# Fitting a minibinder to a Campylobacter cyclophilin-like fold protein

A tryptophan on one of the target's strands is the landmark of this site. The target is a cyclophilin-like fold protein from Campylobacter, and the binder is a 92-residue minibinder. No binding measurements enter this document; every structure and outcome is a prediction.

Target sequence: MEIFVTIKEQKLKAVLTENSRALALYKELEKGDIIINASDYGGFEKSGKLPSPLPRNDEQITMQPCDIILYSGQTFVLAYDTNSWSLTRLGKLDGIGKDELKSY

Starting binder: MEKRIIVNKVPLLPKELRKKHEGIFAEVVERMGLGKEELREVFRNQNEHVERVQEKIKEEYGIDIALKEARHYFIRLEGKLRRELRRLEGEQ

Backbone model:
């Protein structure tokens, strides 16, 4: 499953993982574009609220740069550094490095 | 049809407000008086505990702290809480 993430007017390909939460996100995008108003937090992520919550399956993981993460079913996360927490992995951004993602 | 997420960058809350919210968050956690068993449960169910503190703050202060902010405030407390749990476990 492939989607596109636009940030700072840059269109980036994202590859979603094969899980039911990523599928739920994919199905929401069939209804139209999703807009996320995100802020930088903790020195490791840009994150913002989804318009509608998704089912969550949070597990203790260490997110990696360019991971796409769902936090508590409601918060969409673009990681640009590591953080260990109870999170759901959704996919990964392609074609961008962590320093460029952080700078956006 | 192309499937798109559009991410707009927005500023954080003002620094003074974030410091106030973080202070309230830390104070509420401290006031809960978490013992050994409660701290073990907190680390087994981090997201539930963060949400519980968020709810208490809403009830007591009328403040809606966003989940992403509440998680961040808890992360800053995590080291202190883990040290306290290790201390309590050593007291046998």

The binder's third and fourth helices meet that tryptophan, Trp85, and the nearby face of the target. Its first strand pairs with target strands through backbone hydrogen bonds. Each step mutates the reference, meaning the best binder so far.

## Step 1: Gln46Pro

Binder Gln46, in the third helix, rests on target Trp85. Suppose proline replaces it: is poorer binding predicted?

Result: Yes, much poorer. Pro46 makes no lasting target contact, and the binder adopts a different pose. Losing the tryptophan contact probably matters, and proline may also distort the helix.

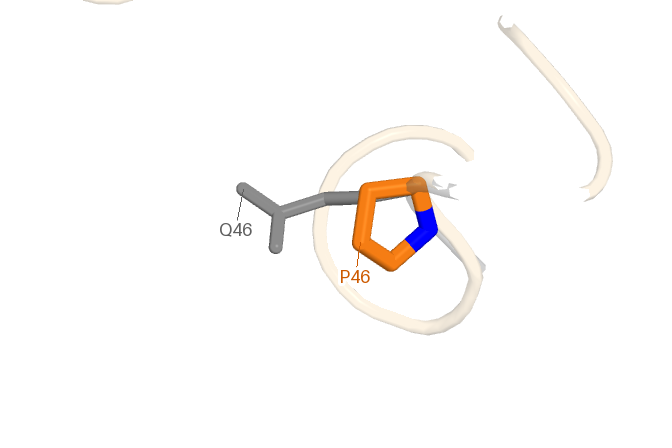
Gln46Pro, with the old binder laid onto the new pose and no target residue near enough to draw; close-ups show old side chains gray, new ones orange and target residues blue. Dashes in these pictures mark polar contacts in a single prediction; the text follows the consensus of the predictions, so the two can differ.

## Step 2: Val7Ala

In the binder's first strand, Val7 pairs its backbone with target Thr6 and touches target Ile7. Which tag fits the alanine variant's prediction: better, worse or tie?

Result: Tie, so the reference stays. Ala7 keeps both interactions and also touches target Ile36. Backbone pairing seems to matter more here than valine's extra bulk.

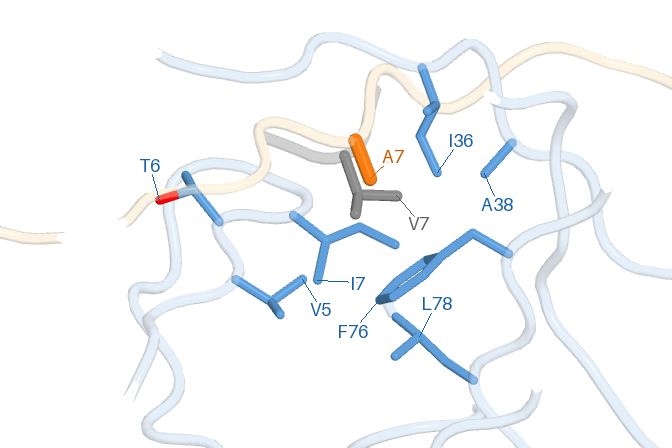
Val7Ala among target Thr6, Ile7, Ile36 and Phe76.

## Step 3: Arg4Asn, Lys9Leu and Lys68Asn

On the binder's strand, Arg4 forms a salt bridge with target Asp33. Lys9 forms one with target Asp40 and contacts Tyr104, but lies near the target's like-charged Lys46. In the fourth helix, Lys68 contacts target Tyr41 and the Ser47 backbone. Is this variant a predicted improvement?

Result: Yes, a large one, and all three mutations enter the reference. Asn4 hydrogen-bonds to target Thr6, while Leu9 nestles against target Ile7, Lys46 and Tyr104. Asn68 keeps the old contacts and adds the target's Ser47 side chain and Thr75. Less charge repulsion and new hydrogen bonds may outweigh the lost salt bridges, but no single mutation can be credited.

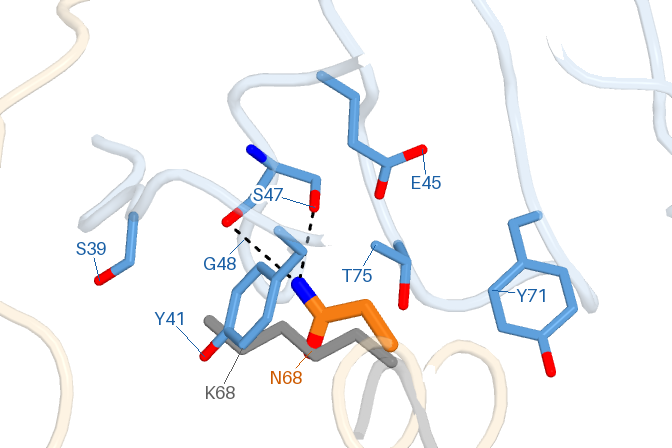
Lys68Asn beside target Tyr41, Ser47 and Thr75.

## Step 4: Gln46Pro

Binder Gln46 still lies against target Trp85 in the new reference. Is proline's predicted effect on affinity now enhancing, neutral or detrimental?

Result: Strongly detrimental. No reliable binding pose emerges, so new contacts cannot be read. The gains of step 3 apparently cannot offset disrupting this position.

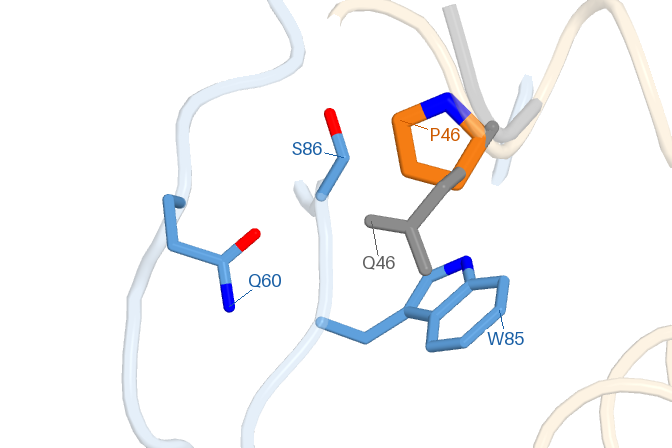
Gln46Pro laid onto the earlier design's pose, near target Gln60, Trp85 and Ser86.

## Step 5: Glu2Met, Asn68Phe and Ile75Tyr

Binder Glu2, in a loop, touches target Phe4 and forms a salt bridge with Lys11. In the fourth helix, Asn68 hydrogen-bonds to target Ser47, and Ile75 leans on target Trp85. Would these mutations make the binder better?

Result: Probably not; it is predicted to be much worse. Met2 still touches target Phe4, Tyr75 still meets Trp85, and Phe68 lies against target Tyr41, Ser47, Gly48 and Thr75. The salt bridge and Ser47 hydrogen bonds are gone, however, suggesting that bulk does not replace these polar interactions. Individual effects remain unresolved.

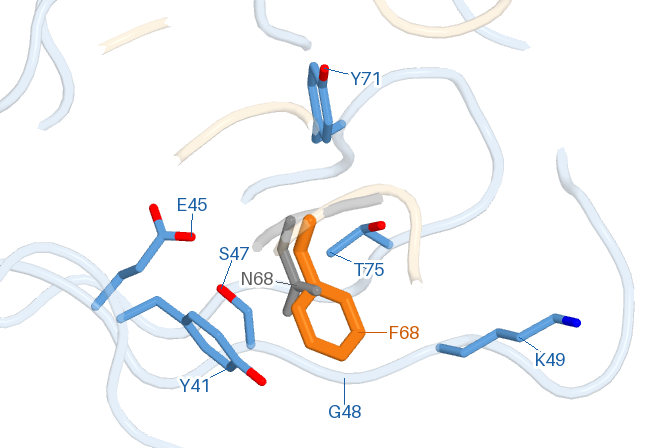
Asn68Phe among target Tyr41, Ser47, Gly48 and Thr75.

## Step 6: Leu67Tyr

Leu67, in the binder's fourth helix, sits against target Tyr71. With tyrosine in its place, would you expect a poorer binder?

Result: Yes, a poorer one is predicted. Tyr67 touches target Lys49 instead. Binder Glu51 gains a salt bridge to that lysine, but binder Leu12, Gln46 and Asn47 lose contacts with target Tyr41, Trp85 and Asp58, respectively. Leucine's fit probably helps seat the helices.

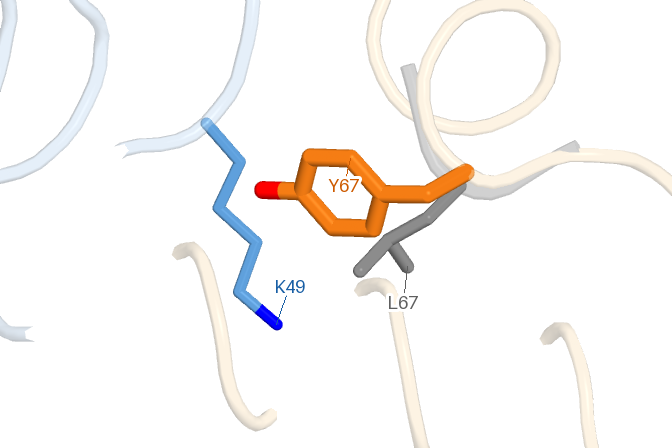
Leu67Tyr near target Lys49, with the old binder laid onto the new pose.

## Step 7: Phe74Asp

Phe74, also in the binder's fourth helix, presses on target Trp85. Is the aspartate variant predicted to be better, worse or tied?

Result: Worse, by a wide margin. Asp74 holds no consistent target contact, and binder Arg71 loses its hydrogen bond to target Asn83. A short, charged side chain is probably a poor substitute for an aromatic ring against tryptophan.

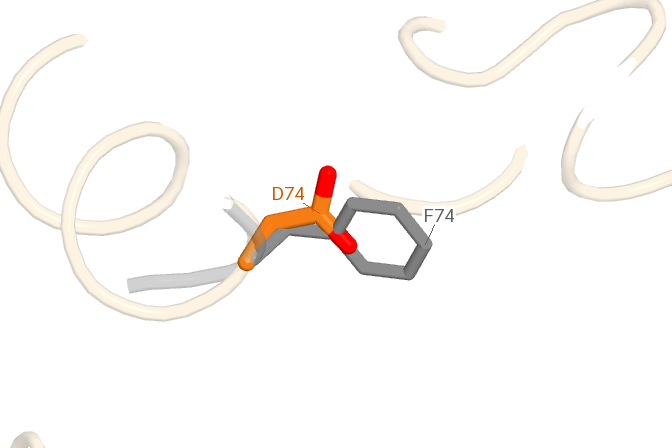
Phe74Asp, with the old binder laid onto the new pose and no target residue within drawing range.

## Step 8: Leu12Phe, Val50Arg and Arg71Glu

The binder's loop residue Leu12 touches target Ser39 and Tyr41, while Val50, in the third helix, grazes target Tyr71 and Trp85. Binder Arg71, in the fourth, lies on both those rings, forms a salt bridge with target Glu45 and hydrogen-bonds to Asn83. Does this variant improve on the reference?

Result: No, the prediction falls far behind. Phe12 only brushes target Asp40, and Arg50 only brushes target Tyr71. Glu71 hydrogen-bonds to that tyrosine but loses the target's Glu45, Asn83 and Trp85. Reversing the charge near Glu45 is a plausible cause, though the other mutations may contribute.

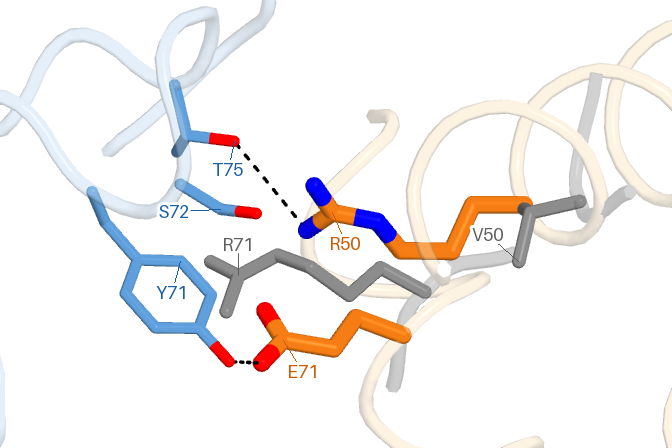
Arg71Glu and Val50Arg near target Tyr71, Ser72 and Thr75, with the old binder laid onto the new pose.

## Step 9: Leu67Glu

Binder Leu67, which contacts target Tyr71, now becomes glutamate. How would you classify the predicted effect on affinity: enhancing, neutral or detrimental?

Result: Strongly detrimental. The pose shifts, Glu67 touches target Lys49, and the neighboring contacts listed as lost in step 6 disappear again. Both replacements abandon target Tyr71, suggesting that this spot favors a medium-sized aliphatic side chain.

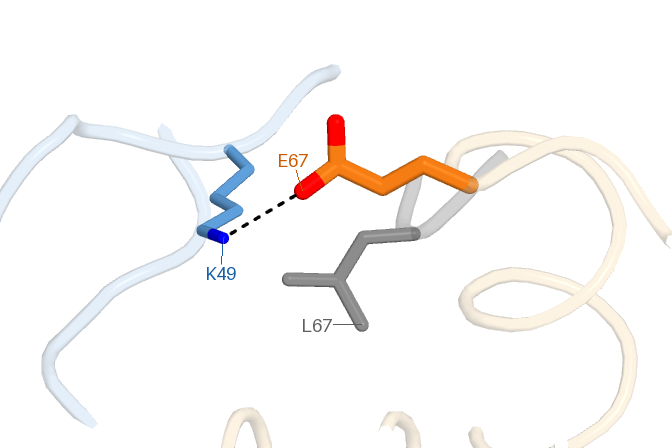
Leu67Glu near target Lys49, with the old binder laid onto the new pose.

## Step 10: Val10Met, Asn47Trp and Asn68Met

Val10, on the binder's strand, touches target Asn37 and makes backbone hydrogen bonds to Ala38 and Ser39. Binder Asn47, in the third helix, hydrogen-bonds to target Asp58, Trp85 and Ser86, as Asn68 does to target Ser47. Would these replacements help?

Result: Probably not; predicted binding is worse. Met10 preserves the strand pairing. Trp47 meets target Lys49, Gln74 and Thr75 instead, hydrogen-bonding to the threonine, while Met68 touches target Ser47 without bonding to it. Losing both asparagines' original hydrogen bonds may explain the decline, although neither mutation is isolated.

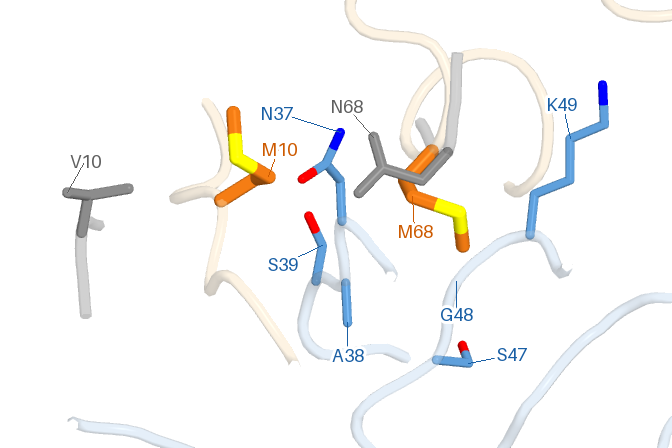
Asn68Met and Val10Met near target Asn37, Ala38, Ser39 and Ser47, with the old binder laid onto the new pose.

## Step 11: Ile6Met, Leu9Tyr and Arg71His

Ile6, on the binder's strand, touches target Ile35 and pairs with the backbone on either side of it. Leu9 contacts target Ile7, Lys46 and Tyr104, and binder Arg71 links target Glu45, Tyr71, Asn83 and Trp85. Suppose all three change: is poorer binding expected?

Result: Yes, far poorer. Met6 keeps its contacts, but Tyr9 merely skims the target. His71 stays on both rings and hydrogen-bonds to target Trp85, yet loses Glu45 and Asn83. Looser packing at binder position 9 and the loss of arginine's reach and charge could both contribute.

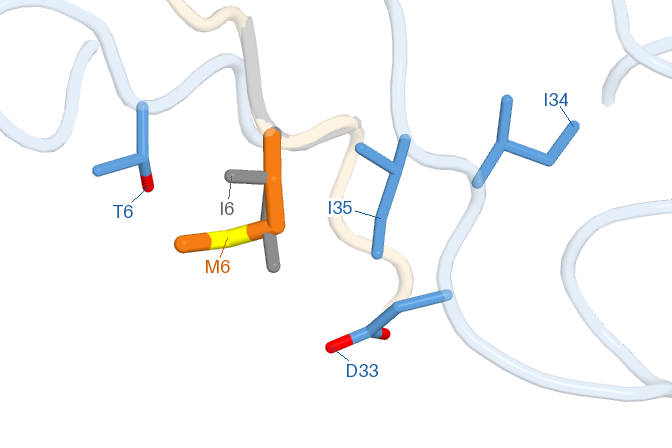
Ile6Met beside target Thr6, Asp33, Ile34 and Ile35.

## Step 12: Ala66Glu

Ala66, in the loop before the binder's fourth helix, has only glancing contact with target Tyr41. Which tag suits the glutamate variant's prediction: better, worse or tie?

Result: Better, and Ala66Glu joins the reference. Glu66 reaches target Lys49, where opposite charges may help, although no salt bridge is modelled. Binder Val50 settles onto target Trp85, and Glu69 hydrogen-bonds to target Tyr41. Binder Asn47 and Asn68 give up some contacts, so the gain may reflect a broader adjustment.

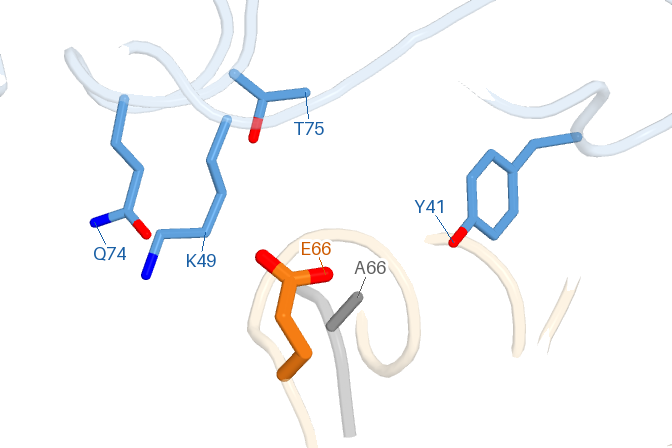
Ala66Glu near target Tyr41, Lys49, Gln74 and Thr75.

## Step 13: Ile6Gln

Binder Ile6 lies against target Ile35 and pairs with the backbone of Ile34 and Ile36. Is glutamine a predicted improvement?

Result: No, it is a large setback, and no dependable pose is found. Glutamine could make the same backbone bonds, so the loss of a hydrophobic, strand-favoring side chain is the likelier explanation.

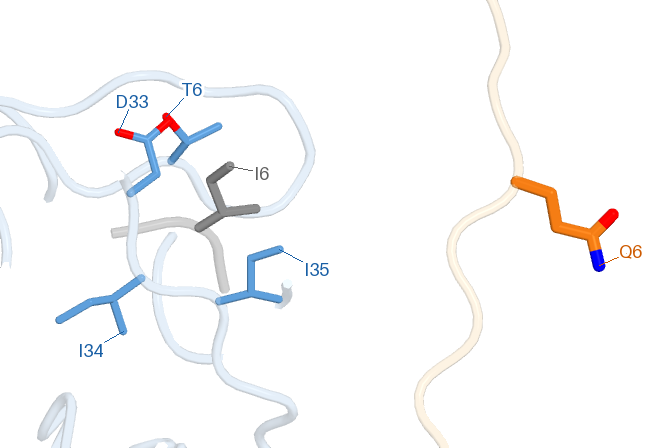
Ile6Gln laid onto the earlier design's pose, beside target Thr6, Asp33, Ile34 and Ile35.

## Step 14: Gln46Leu

Binder Gln46, resting on target Trp85, now becomes leucine. Is the predicted effect on affinity enhancing, neutral or detrimental?

Result: Strongly detrimental. Leu46 keeps no stable target contact, and binder Val10 and Pro11 lose hydrogen bonds to target Ser39. Leucine suits helices, so helix disruption cannot explain every result here. Both replacements seem to lack glutamine's particular fit against the tryptophan.

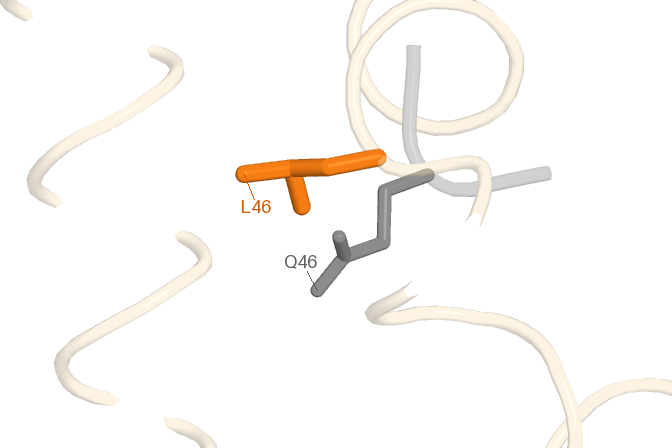
Gln46Leu, with the old binder laid onto the new pose and no target residue close enough to show.

## Step 15: Ile5Arg

Ile5, on the binder's strand, sits among target Ile3, Leu25, Leu29, Ile36 and Phe76. Would arginine make the binder better?

Result: Probably not; it is predicted to be far worse, and the complex cannot be modelled with confidence. Burying a long, charged side chain in this hydrophobic pocket is likely to be costly.

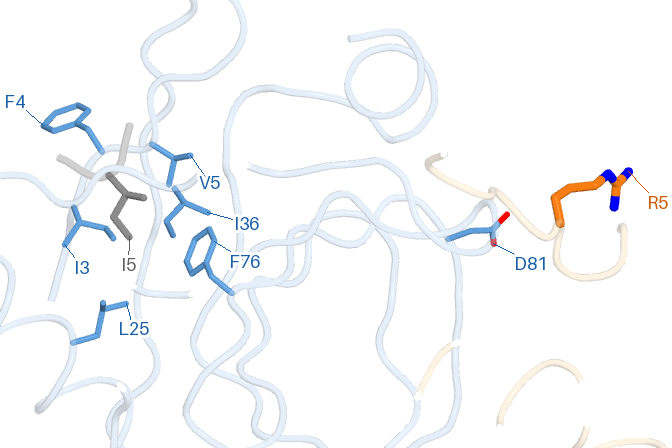
Ile5Arg laid onto the earlier design's pose, among target Ile3, Leu25, Ile36 and Phe76.

## Step 16: Leu12Ile, Val50Leu and Glu51Asp

Binder Leu12 touches target Ser39 and Tyr41. In the third helix, Val50 contacts target Trp85, and Glu51 forms a salt bridge with target Arg56. Suppose each becomes a close chemical relative: is a poorer binder predicted?

Result: Yes, a much poorer one, with no trustworthy pose. Altered branching or aspartate's shorter reach might spoil the fit, but there are no contacts to show which mutation matters.

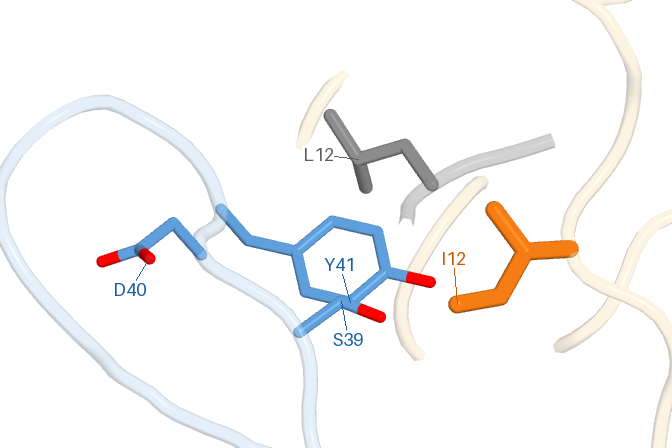
Leu12Ile laid onto the earlier design's pose, near target Ser39, Asp40 and Tyr41.

## The overall best design

The step 12 reference carries Arg4Asn, Lys9Leu, Ala66Glu and Lys68Asn. It is predicted to bind far better than the starting binder, with a confidently modelled interface.

Final binder: MEKNIIVNLVPLLPKELRKKHEGIFAEVVERMGLGKEELREVFRNQNEHVERVQEKIKEEYGIDIELNEARHYFIRLEGKLRRELRRLEGEQ

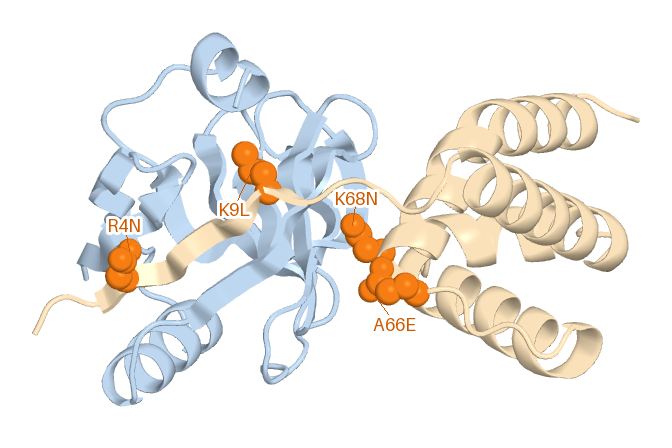
The final complex, with the target pale blue, the binder pale orange and side chains that differ from the start as orange spheres.

## What this target wants

Along the binder's strand, the predictions favor intact backbone pairing, with hydrophobic Ile5 in the target's pocket and Ile6 against target Ile35. Binder position 7 accepts valine or alanine. Asn4 and Leu9 are favored as part of a group with Asn68.

On the helices, they favor binder Gln46 and aromatic Phe74 against target Trp85, aliphatic Leu67 against target Tyr71, and a glutamate at binder position 66 near target Lys49. Combined mutations suggest, less firmly, keeping the binder's hydrogen-bonding Asn47 and Asn68, and its long, positive Arg71 facing target Glu45.

They disfavor charge at binder positions 5, 67 and 74, glutamine at 6, proline or leucine at 46, and tyrosine at 67. Avoid trading well-placed polar interactions for bulk, and do not assume that conservative replacements are harmless in combination.